The target is the ATP synthase epsilon chain from Hyphomicrobiales.

Target sequence: MATVPLELVAPERLLFSGDVASVILPSVAGEMQVMPGHAPVIAVLEPGIITIDSGAGSSQRLFVRGGLAEIRPDNISILADYAVPVAELSPEVLDVEITSVETLVASATSDAGRMAASTRLMRLTELRMQVLR

Starting nanobody, numbered sequentially rather than by an antibody scheme: QVQLVETGGGLVQAGGSLRLSCAASGSTSSIRGMGWFRQAPGKEREFVATILFISGNTYYADSVKGRFTISRDNGKNMVYLQMHSLKPEDTAIYYCAAWRVLIDNFDENVDYWGQGTQVTVSS

In silico complex, binder last:
Amino acid sequence: MATVPLELVAPERLLFSGDVASVILPSVAGEMQVMPGHAPVIAVLEPGIITIDSGAGSSQRLFVRGGLAEIRPDNISILADYAVPVAELSPEVLDVEITSVETLVASATSDAGRMAASTRLMRLTELRMQVLR
Amino acid sequence: QVQLVETGGGLVQAGGSLRLSCAASGSTSSIRGMGWFRQAPGKEREFVATILFISGNTYYADSVKGRFTISRDNGKNMVYLQMHSLKPEDTAIYYCAAWRVLIDNFDENVDYWGQGTQVTVSS
Repeated sequence: MATVPLELVAPERLLFSGDVASVILPSVAGEMQVMPGHAPVIAVLEPGIITIDSGAGSSQRLFVRGGLAEIRPDNISILADYAVPVAELSPEVLDVEITSVETLVASATSDAGRMAASTRLMRLTELRMQVLR
Repeated sequence: QVQLVETGGGLVQAGGSLRLSCAASGSTSSIRGMGWFRQAPGKEREFVATILFISGNTYYADSVKGRFTISRDNGKNMVYLQMHSLKPEDTAIYYCAAWRVLIDNFDENVDYWGQGTQVTVSS
């Protein structure tokens, strides 16, 4: 199975370093799947879930607040503003993020900005319902 | 399979310095980080330092921050631990470790271990 090295870091925290079969990113341009050999691109991340598939039947899910993914055919580097494994998420953490995005919706000055913020809010609300369970 | 060989251990006076080296050989293309652990007599093995291969980022145990520096030989599979201001508490067997997958719980998922090299700090 083809793999590509991935490093995902946040300030003072290593979330993942290793070879992966694919990674799914919450890009501002929409959810994207990155596989070995993907064309070079820089993706801006919005709040959501990164899903890492190691190719051995295991996957890891990480919440990110935002960040930047530098994608190259031979490696993927992700610098997150804030990231934690989904297993460490709490309703309190997500409520802080939801409140922040609610402010963005209320203060948006363009239809595109409001729609993007509303989409983030919907995704965070869905995740919070999962964590509450 | 990967083989890790440590060198550079020995006896040193408190306040002194040592540099440990670790060479990795074999099927090394999947290694994504290398680092060091240590084990003093009667204690559990504890994390000391690691370096990530893609970014070059380094991570240290609190007990060694500011005194120890981990480095890598320019894209090679040779890693060094430069130890300064050594204390008797640093006396231990130092083991080289390699990971194919790293997370910030470095004690877990070590894929390969070296045989260890003794560091003894006398007062």

Nothing here has been measured: the structures and all effects on binding are a model's predictions.

## Candidate 1

What does T28I+L102V do to the starting design, the first parent?

Computed binding goes down. In the parent, binder Leu102 in CDR3 lies against target Ser17, and their backbones share a hydrogen bond, while binder Thr28 in CDR1 has no lasting contact. The candidate cannot be placed reliably on the target, so neither substitution can be singled out.

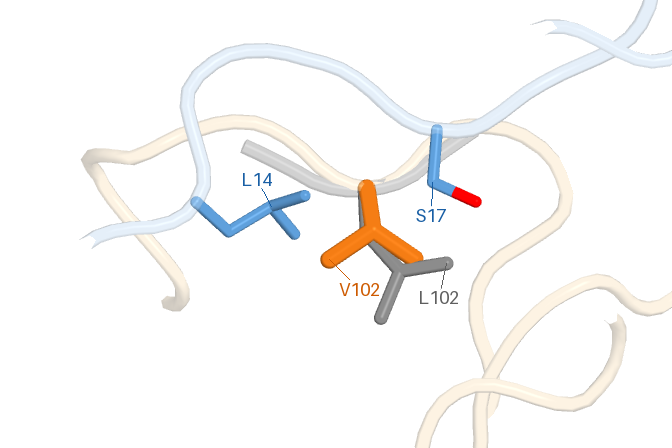
Binder substitution L102V, with the old side chain in gray, the new one in orange, and target Leu14 and Ser17 in blue. The close-ups each come from a single predicted structure, whose polar contacts are dashed; some don't hold up in repeat predictions, and the text doesn't count them.

## Candidate 2

How does the CDR3 pair I103V+D104Y fare?

It gives a predicted loss. Binder Ile103 only grazes the target, but Asp104 forms a salt bridge with target Arg13 and a backbone hydrogen bond with target Leu14. Tyrosine cannot supply that negative charge, a plausible cause, although the candidate's position is uncertain and the valine may contribute.

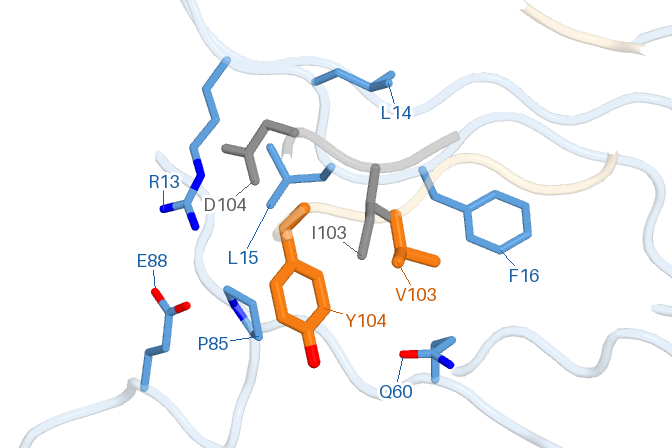
I103V+D104Y, shown with target Arg13, Leu14, Leu15 and Phe16.

## Candidate 3

What follows from R32K+I103T, in CDR1 and CDR3?

The result is a large predicted gain, and this becomes the parent. Binder Lys32 keeps arginine's salt bridge to target Asp19 and its contacts with Pro5 and Gly18, and also rests against Ser17 and Asp19. Binder Thr103 settles against target Leu15, which isoleucine only brushed.

Elsewhere, binder Asp104 adds a hydrogen bond to the target's Leu14 backbone, while binder Ser55 loses its backbone bond to target Glu7 and binder Phe106 leaves Leu14. The smaller threonine may let CDR3 seat better, but this pair alone cannot divide the credit.

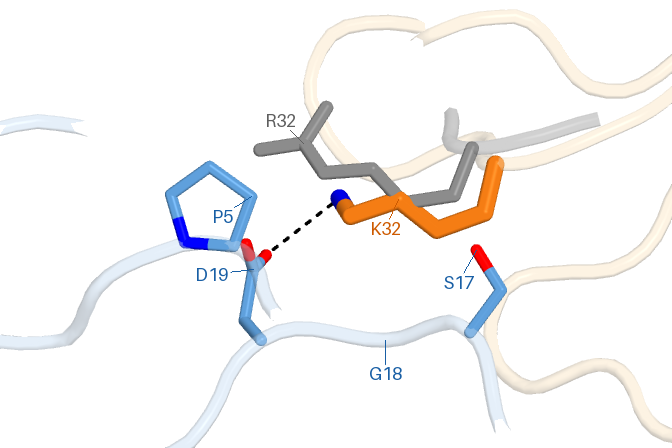
R32K beside target Pro5, Ser17, Gly18 and Asp19.

## Candidate 4

Which way does S30N+L52I move the prediction?

It lowers computed binding. Binder position 30 in CDR1 skims target Asp19 as either serine or asparagine, and binder position 52 in CDR2 meets target Leu14 as either leucine or isoleucine. These contacts do not explain the loss.

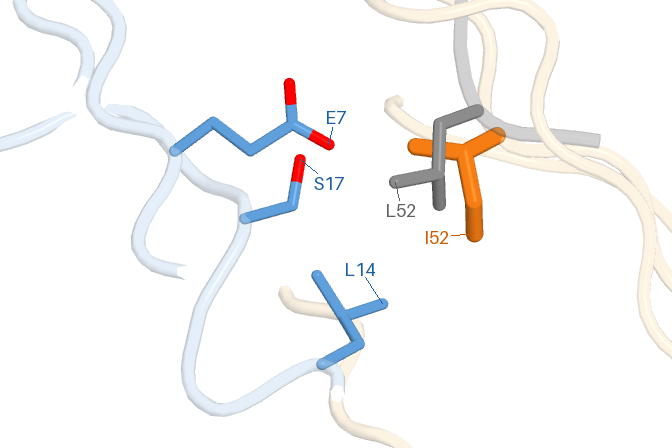
L52I with target Glu7, Leu14 and Ser17.

## Candidate 5

What is the effect of N57R in CDR2?

Computed binding goes up, and the substitution is carried forward. Binder Asn57 hardly reaches target Glu7 and Val9, whereas the longer arginine lies against Val9. Its hydrocarbon stem suits a valine neighbor, and its positive tip probably benefits from the nearby glutamate.

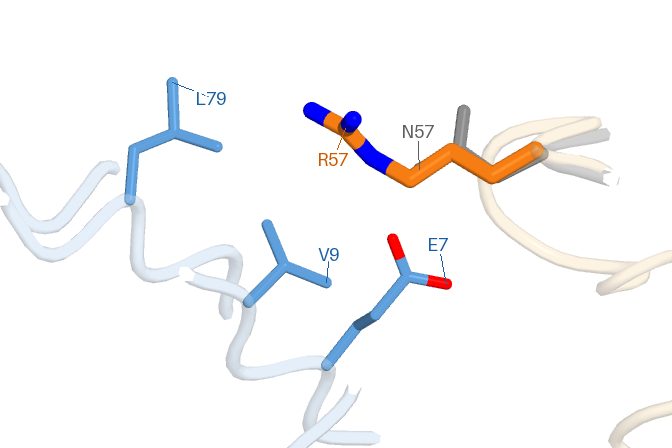
N57R near target Glu7, Val9 and Leu79.

## Candidate 6

What happens when I54P puts a proline into CDR2?

Predicted binding is about unchanged, so the parent stays. Binder Ile54 touches target Glu7 in this parent, and proline holds no steady contact. Either that contact is worth little here, or proline's rigidity offsets its loss.

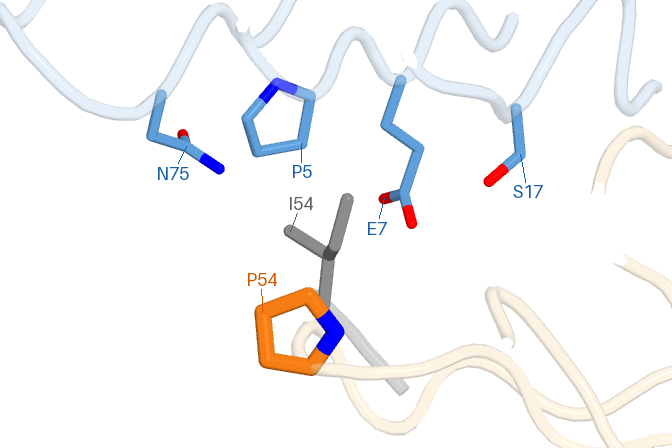
I54P with target Pro5, Glu7, Ser17 and Asn75.

## Candidate 7

How does the design respond to Y59R, also in CDR2?

Computed binding falls steeply. Binder Tyr59 leans on target Leu14, and with arginine there the model finds no trustworthy arrangement of the complex. An aromatic ring probably covers this nonpolar leucine much better than a flexible, charged side chain does.

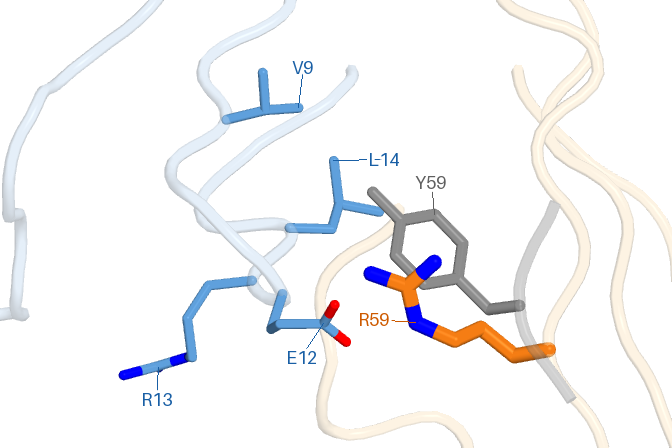
Y59R with target Val9, Glu12, Arg13 and Leu14.

## Candidate 8

What comes of L52R+D104W?

A large predicted loss follows. In the parent, binder Leu52 contacts target Glu7 and Leu14, while binder Asp104 pairs with target Arg13 and hydrogen-bonds to the Leu14 backbone. Both replacements add bulk, and tryptophan removes the acid. Either could be responsible, and no dependable structure is available to distinguish them.

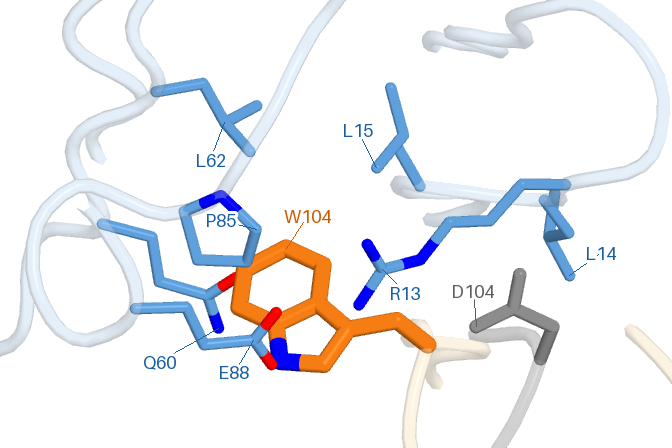
D104W among target residues including Arg13, Leu14 and Leu15.

## Candidate 9

Where does K32R+L102V leave the design?

It brings a predicted gain and becomes the parent. The binder's restored Arg32 keeps the salt bridge to target Asp19 and sits against Gly18 and Asp19, giving up lysine's contacts with Pro5 and Ser17. Binder Val102 preserves leucine's contact with target Leu14 and its backbone bond to Ser17. Meanwhile, binder Ile54 picks up target Ser17 and Gly18, and binder Leu52 parts from target Glu7.

Neither substitution is isolated. Still, L102V also appears in candidate 1, so belonging to a losing pair need not make a substitution harmful in every setting.

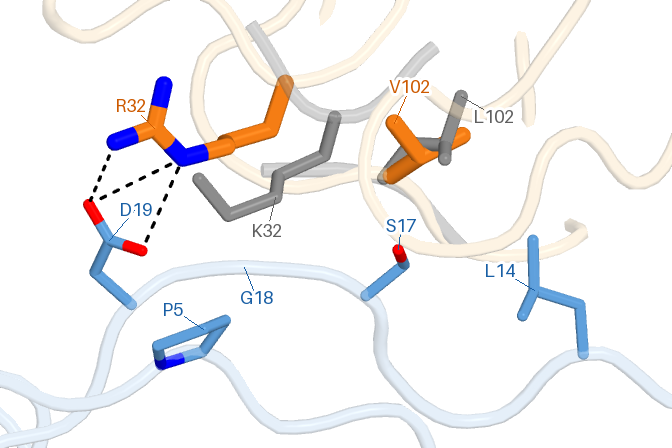
K32R+L102V with target Pro5, Leu14, Ser17, Gly18 and Asp19.

## Candidate 10

What if T103I restores the starting residue in CDR3?

Computed binding drops. Binder Thr103 rests against target Leu15, while isoleucine makes only glancing contact with target Leu14, Leu15 and Gln60. This single substitution shows that the model prefers threonine here, perhaps for its smaller size, and suggests that it contributes to the gain in candidate 3.

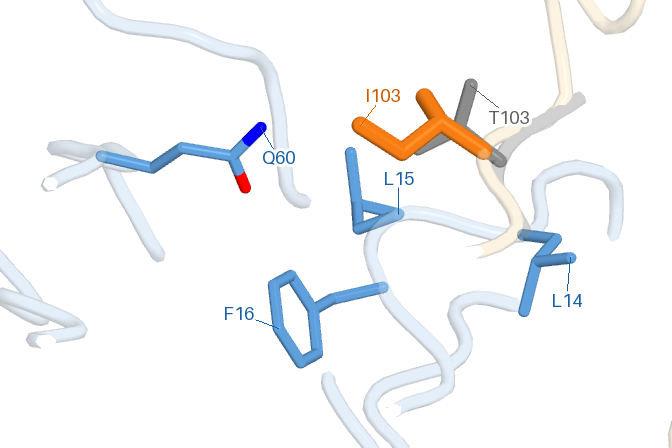
T103I with target Leu14, Leu15, Phe16 and Gln60.

## Candidate 11

How do the aromatic substitutions L52F+D104Y compare with the parent?

They produce a large predicted loss. Binder Leu52 lies against target Leu14 and Ser17, where a ring may crowd the interface, and tyrosine cannot replace the salt bridge from binder Asp104 to target Arg13. The complex is too uncertain to confirm either idea, but removing the acid again accompanies a loss.

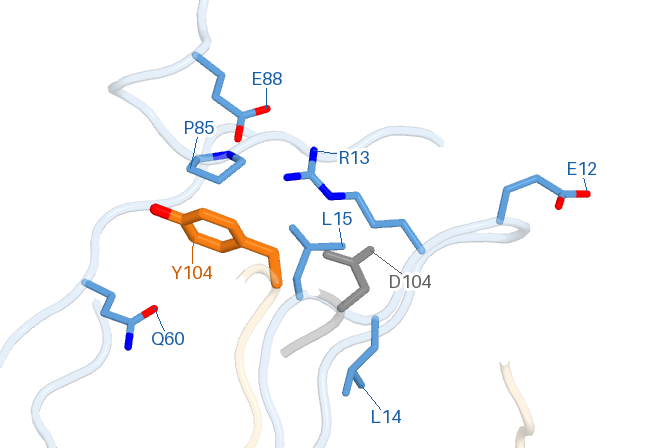
D104Y with target Glu12, Arg13, Leu14 and Leu15.

## Candidate 12

What does the model make of I54R+D104E?

Computed binding goes far down. Binder Glu104 retains aspartate's contacts, including the salt bridge to target Arg13. Binder Arg54 still touches target Pro5 but loses isoleucine's contacts with Ser17 and Gly18. That points toward position 54, though the longer acid could carry a cost that the contacts do not show.

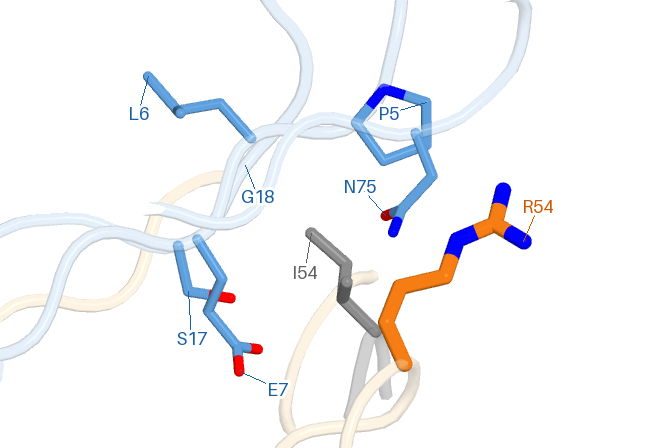
I54R near target Pro5, Glu7, Ser17 and Gly18.

## Candidate 13

What does R57Y change?

The predicted loss is large. In this parent, binder Arg57 forms a salt bridge with target Glu7 as well as touching Val9, and tyrosine maintains neither interaction. Binder Ile54 also slips from target Ser17 and Gly18, and binder Asp104 loses its close packing with target Arg13. Arginine thus seems to help position the wider interface.

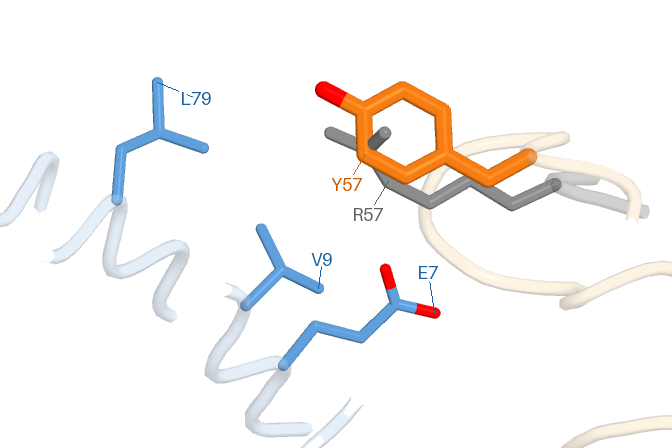
R57Y with target Glu7, Val9 and Leu79.

## Candidate 14

How does I54K+V102Y turn out?

Computed binding declines sharply, and the model cannot settle on a placement. In the parent, binder Ile54 covers target Pro5, Ser17 and Gly18, while binder Val102 touches target Leu14 and pairs with the Ser17 backbone. A charge at the first site or a bulky ring at the second could disturb that fit.

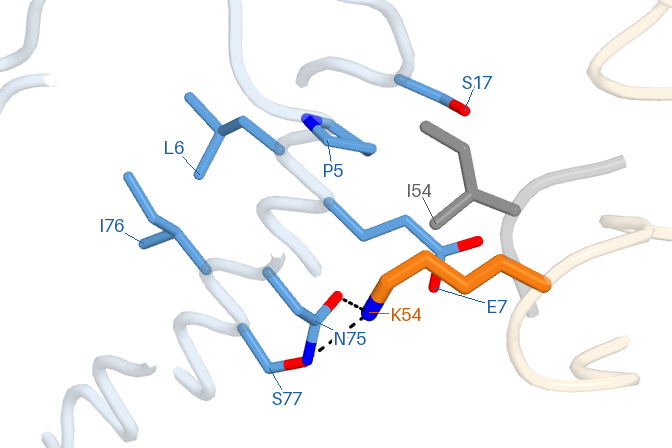
I54K among target residues including Pro5, Glu7 and Ser17.

## Candidate 15

What results from L52T alone?

Computed binding holds roughly level, and the parent is retained. Binder Thr52 gives up leucine's contact with target Leu14, stays against Ser17 and adds a hydrogen bond to Glu7. The new polar interaction may compensate for the lost nonpolar one.

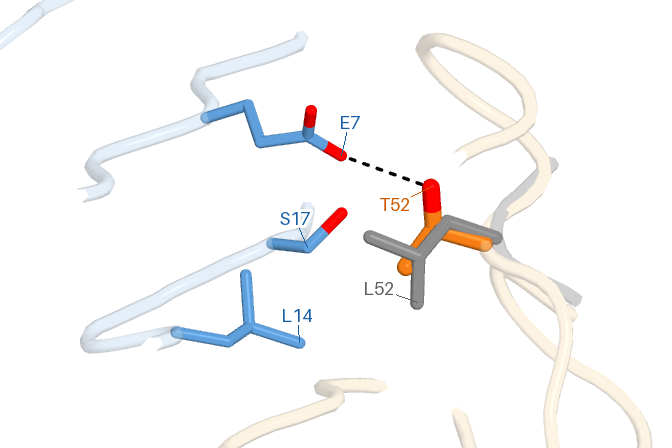
L52T beside target Glu7, Leu14 and Ser17.

## Candidate 16

What is the outcome of Y59E+T103P?

It is a large predicted loss, with no reliable structure for the complex. Glutamate replaces the binder ring that covers target Leu14 with a charge. Proline replaces the threonine against target Leu15 and may distort the binder backbone between positions 102 and 104, both hydrogen-bonded to the target. Either or both could matter.

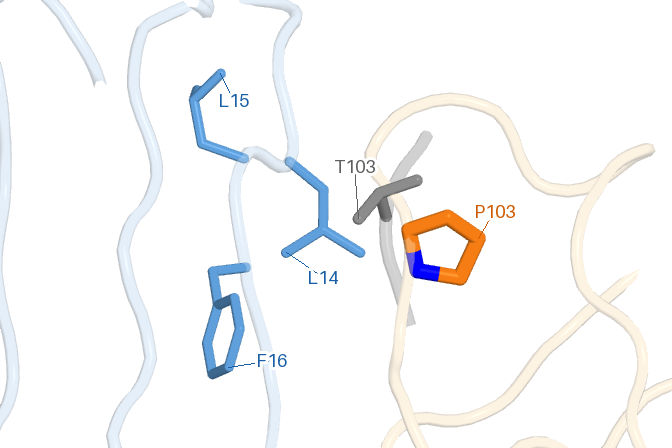
T103P, laid onto the parent's pose, with target Leu14, Leu15 and Phe16.

## Candidate 17

How does I54S affect the design?

Computed binding goes down. Binder Ser54 hydrogen-bonds to target Glu7 and Ser17 but gives up isoleucine's packing across Pro5, Ser17 and Gly18, and binder Arg57 loses touch with target Val9. The new bonds apparently do not repay that packing. Proline's neutral result in candidate 6 comes from a parent in which Ile54 does not cover this patch, which may explain the difference.

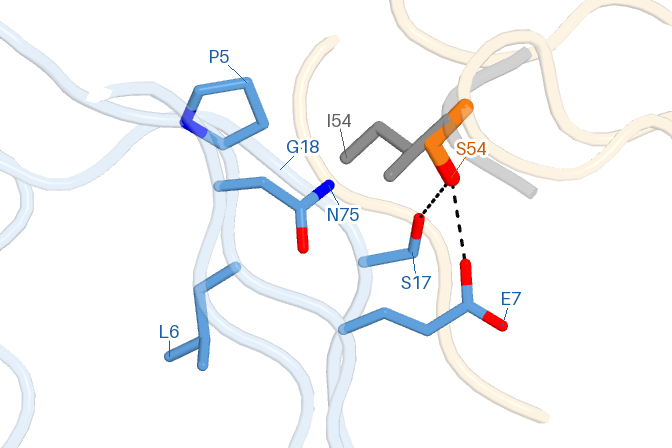
I54S with target Pro5, Glu7, Ser17 and Gly18.

## What the predictions favor

The best design is candidate 9, a large predicted gain over the start with a confidently modelled interface. It carries N57R+L102V+I103T, with position 32 back to arginine.

Final sequence: QVQLVETGGGLVQAGGSLRLSCAASGSTSSIRGMGWFRQAPGKEREFVATILFISGRTYYADSVKGRFTISRDNGKNMVYLQMHSLKPEDTAIYYCAAWRVVTDNFDENVDYWGQGTQVTVSS

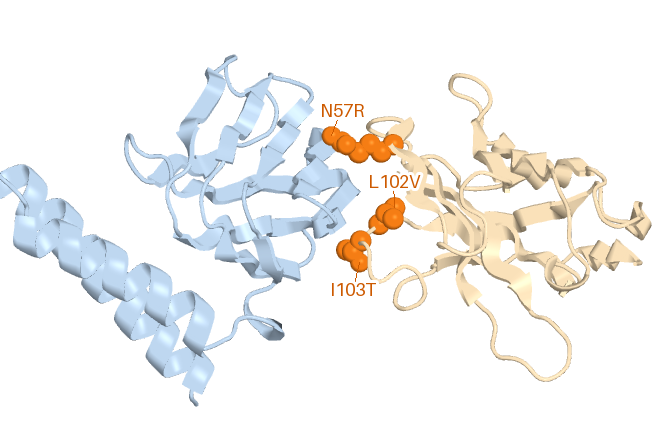
The final complex, with the target in pale blue, the binder in pale orange and the side chains changed by N57R+L102V+I103T as orange spheres.

The predictions favor a CDR3 that runs along the target strand from Arg13 to Ser17, making backbone hydrogen bonds through binder positions 102 and 104. Compact side chains suit this stretch: binder Val101 against target Phe16, Val102 against target Leu14, Thr103 against target Leu15, and the acidic Asp104 opposite target Arg13.

Around it, they favor positive charges facing the target's acids, with binder Arg57 at Glu7 and Val9, and arginine or lysine at binder position 32 beside Asp19. They also favor nonpolar cover, from binder Tyr59 over target Leu14 and binder Ile54 over target Pro5, Ser17 and Gly18. Binder position 52 accepts leucine or threonine about equally.

Single substitutions argue against tyrosine at binder position 57, arginine at 59, serine at 54 and isoleucine at 103. Replacing Asp104, putting bulky residues at 52 or 102, adding a positive charge at 54 or an acid at 59, and placing proline at 103 all accompany predicted losses too, though that evidence comes only from paired substitutions.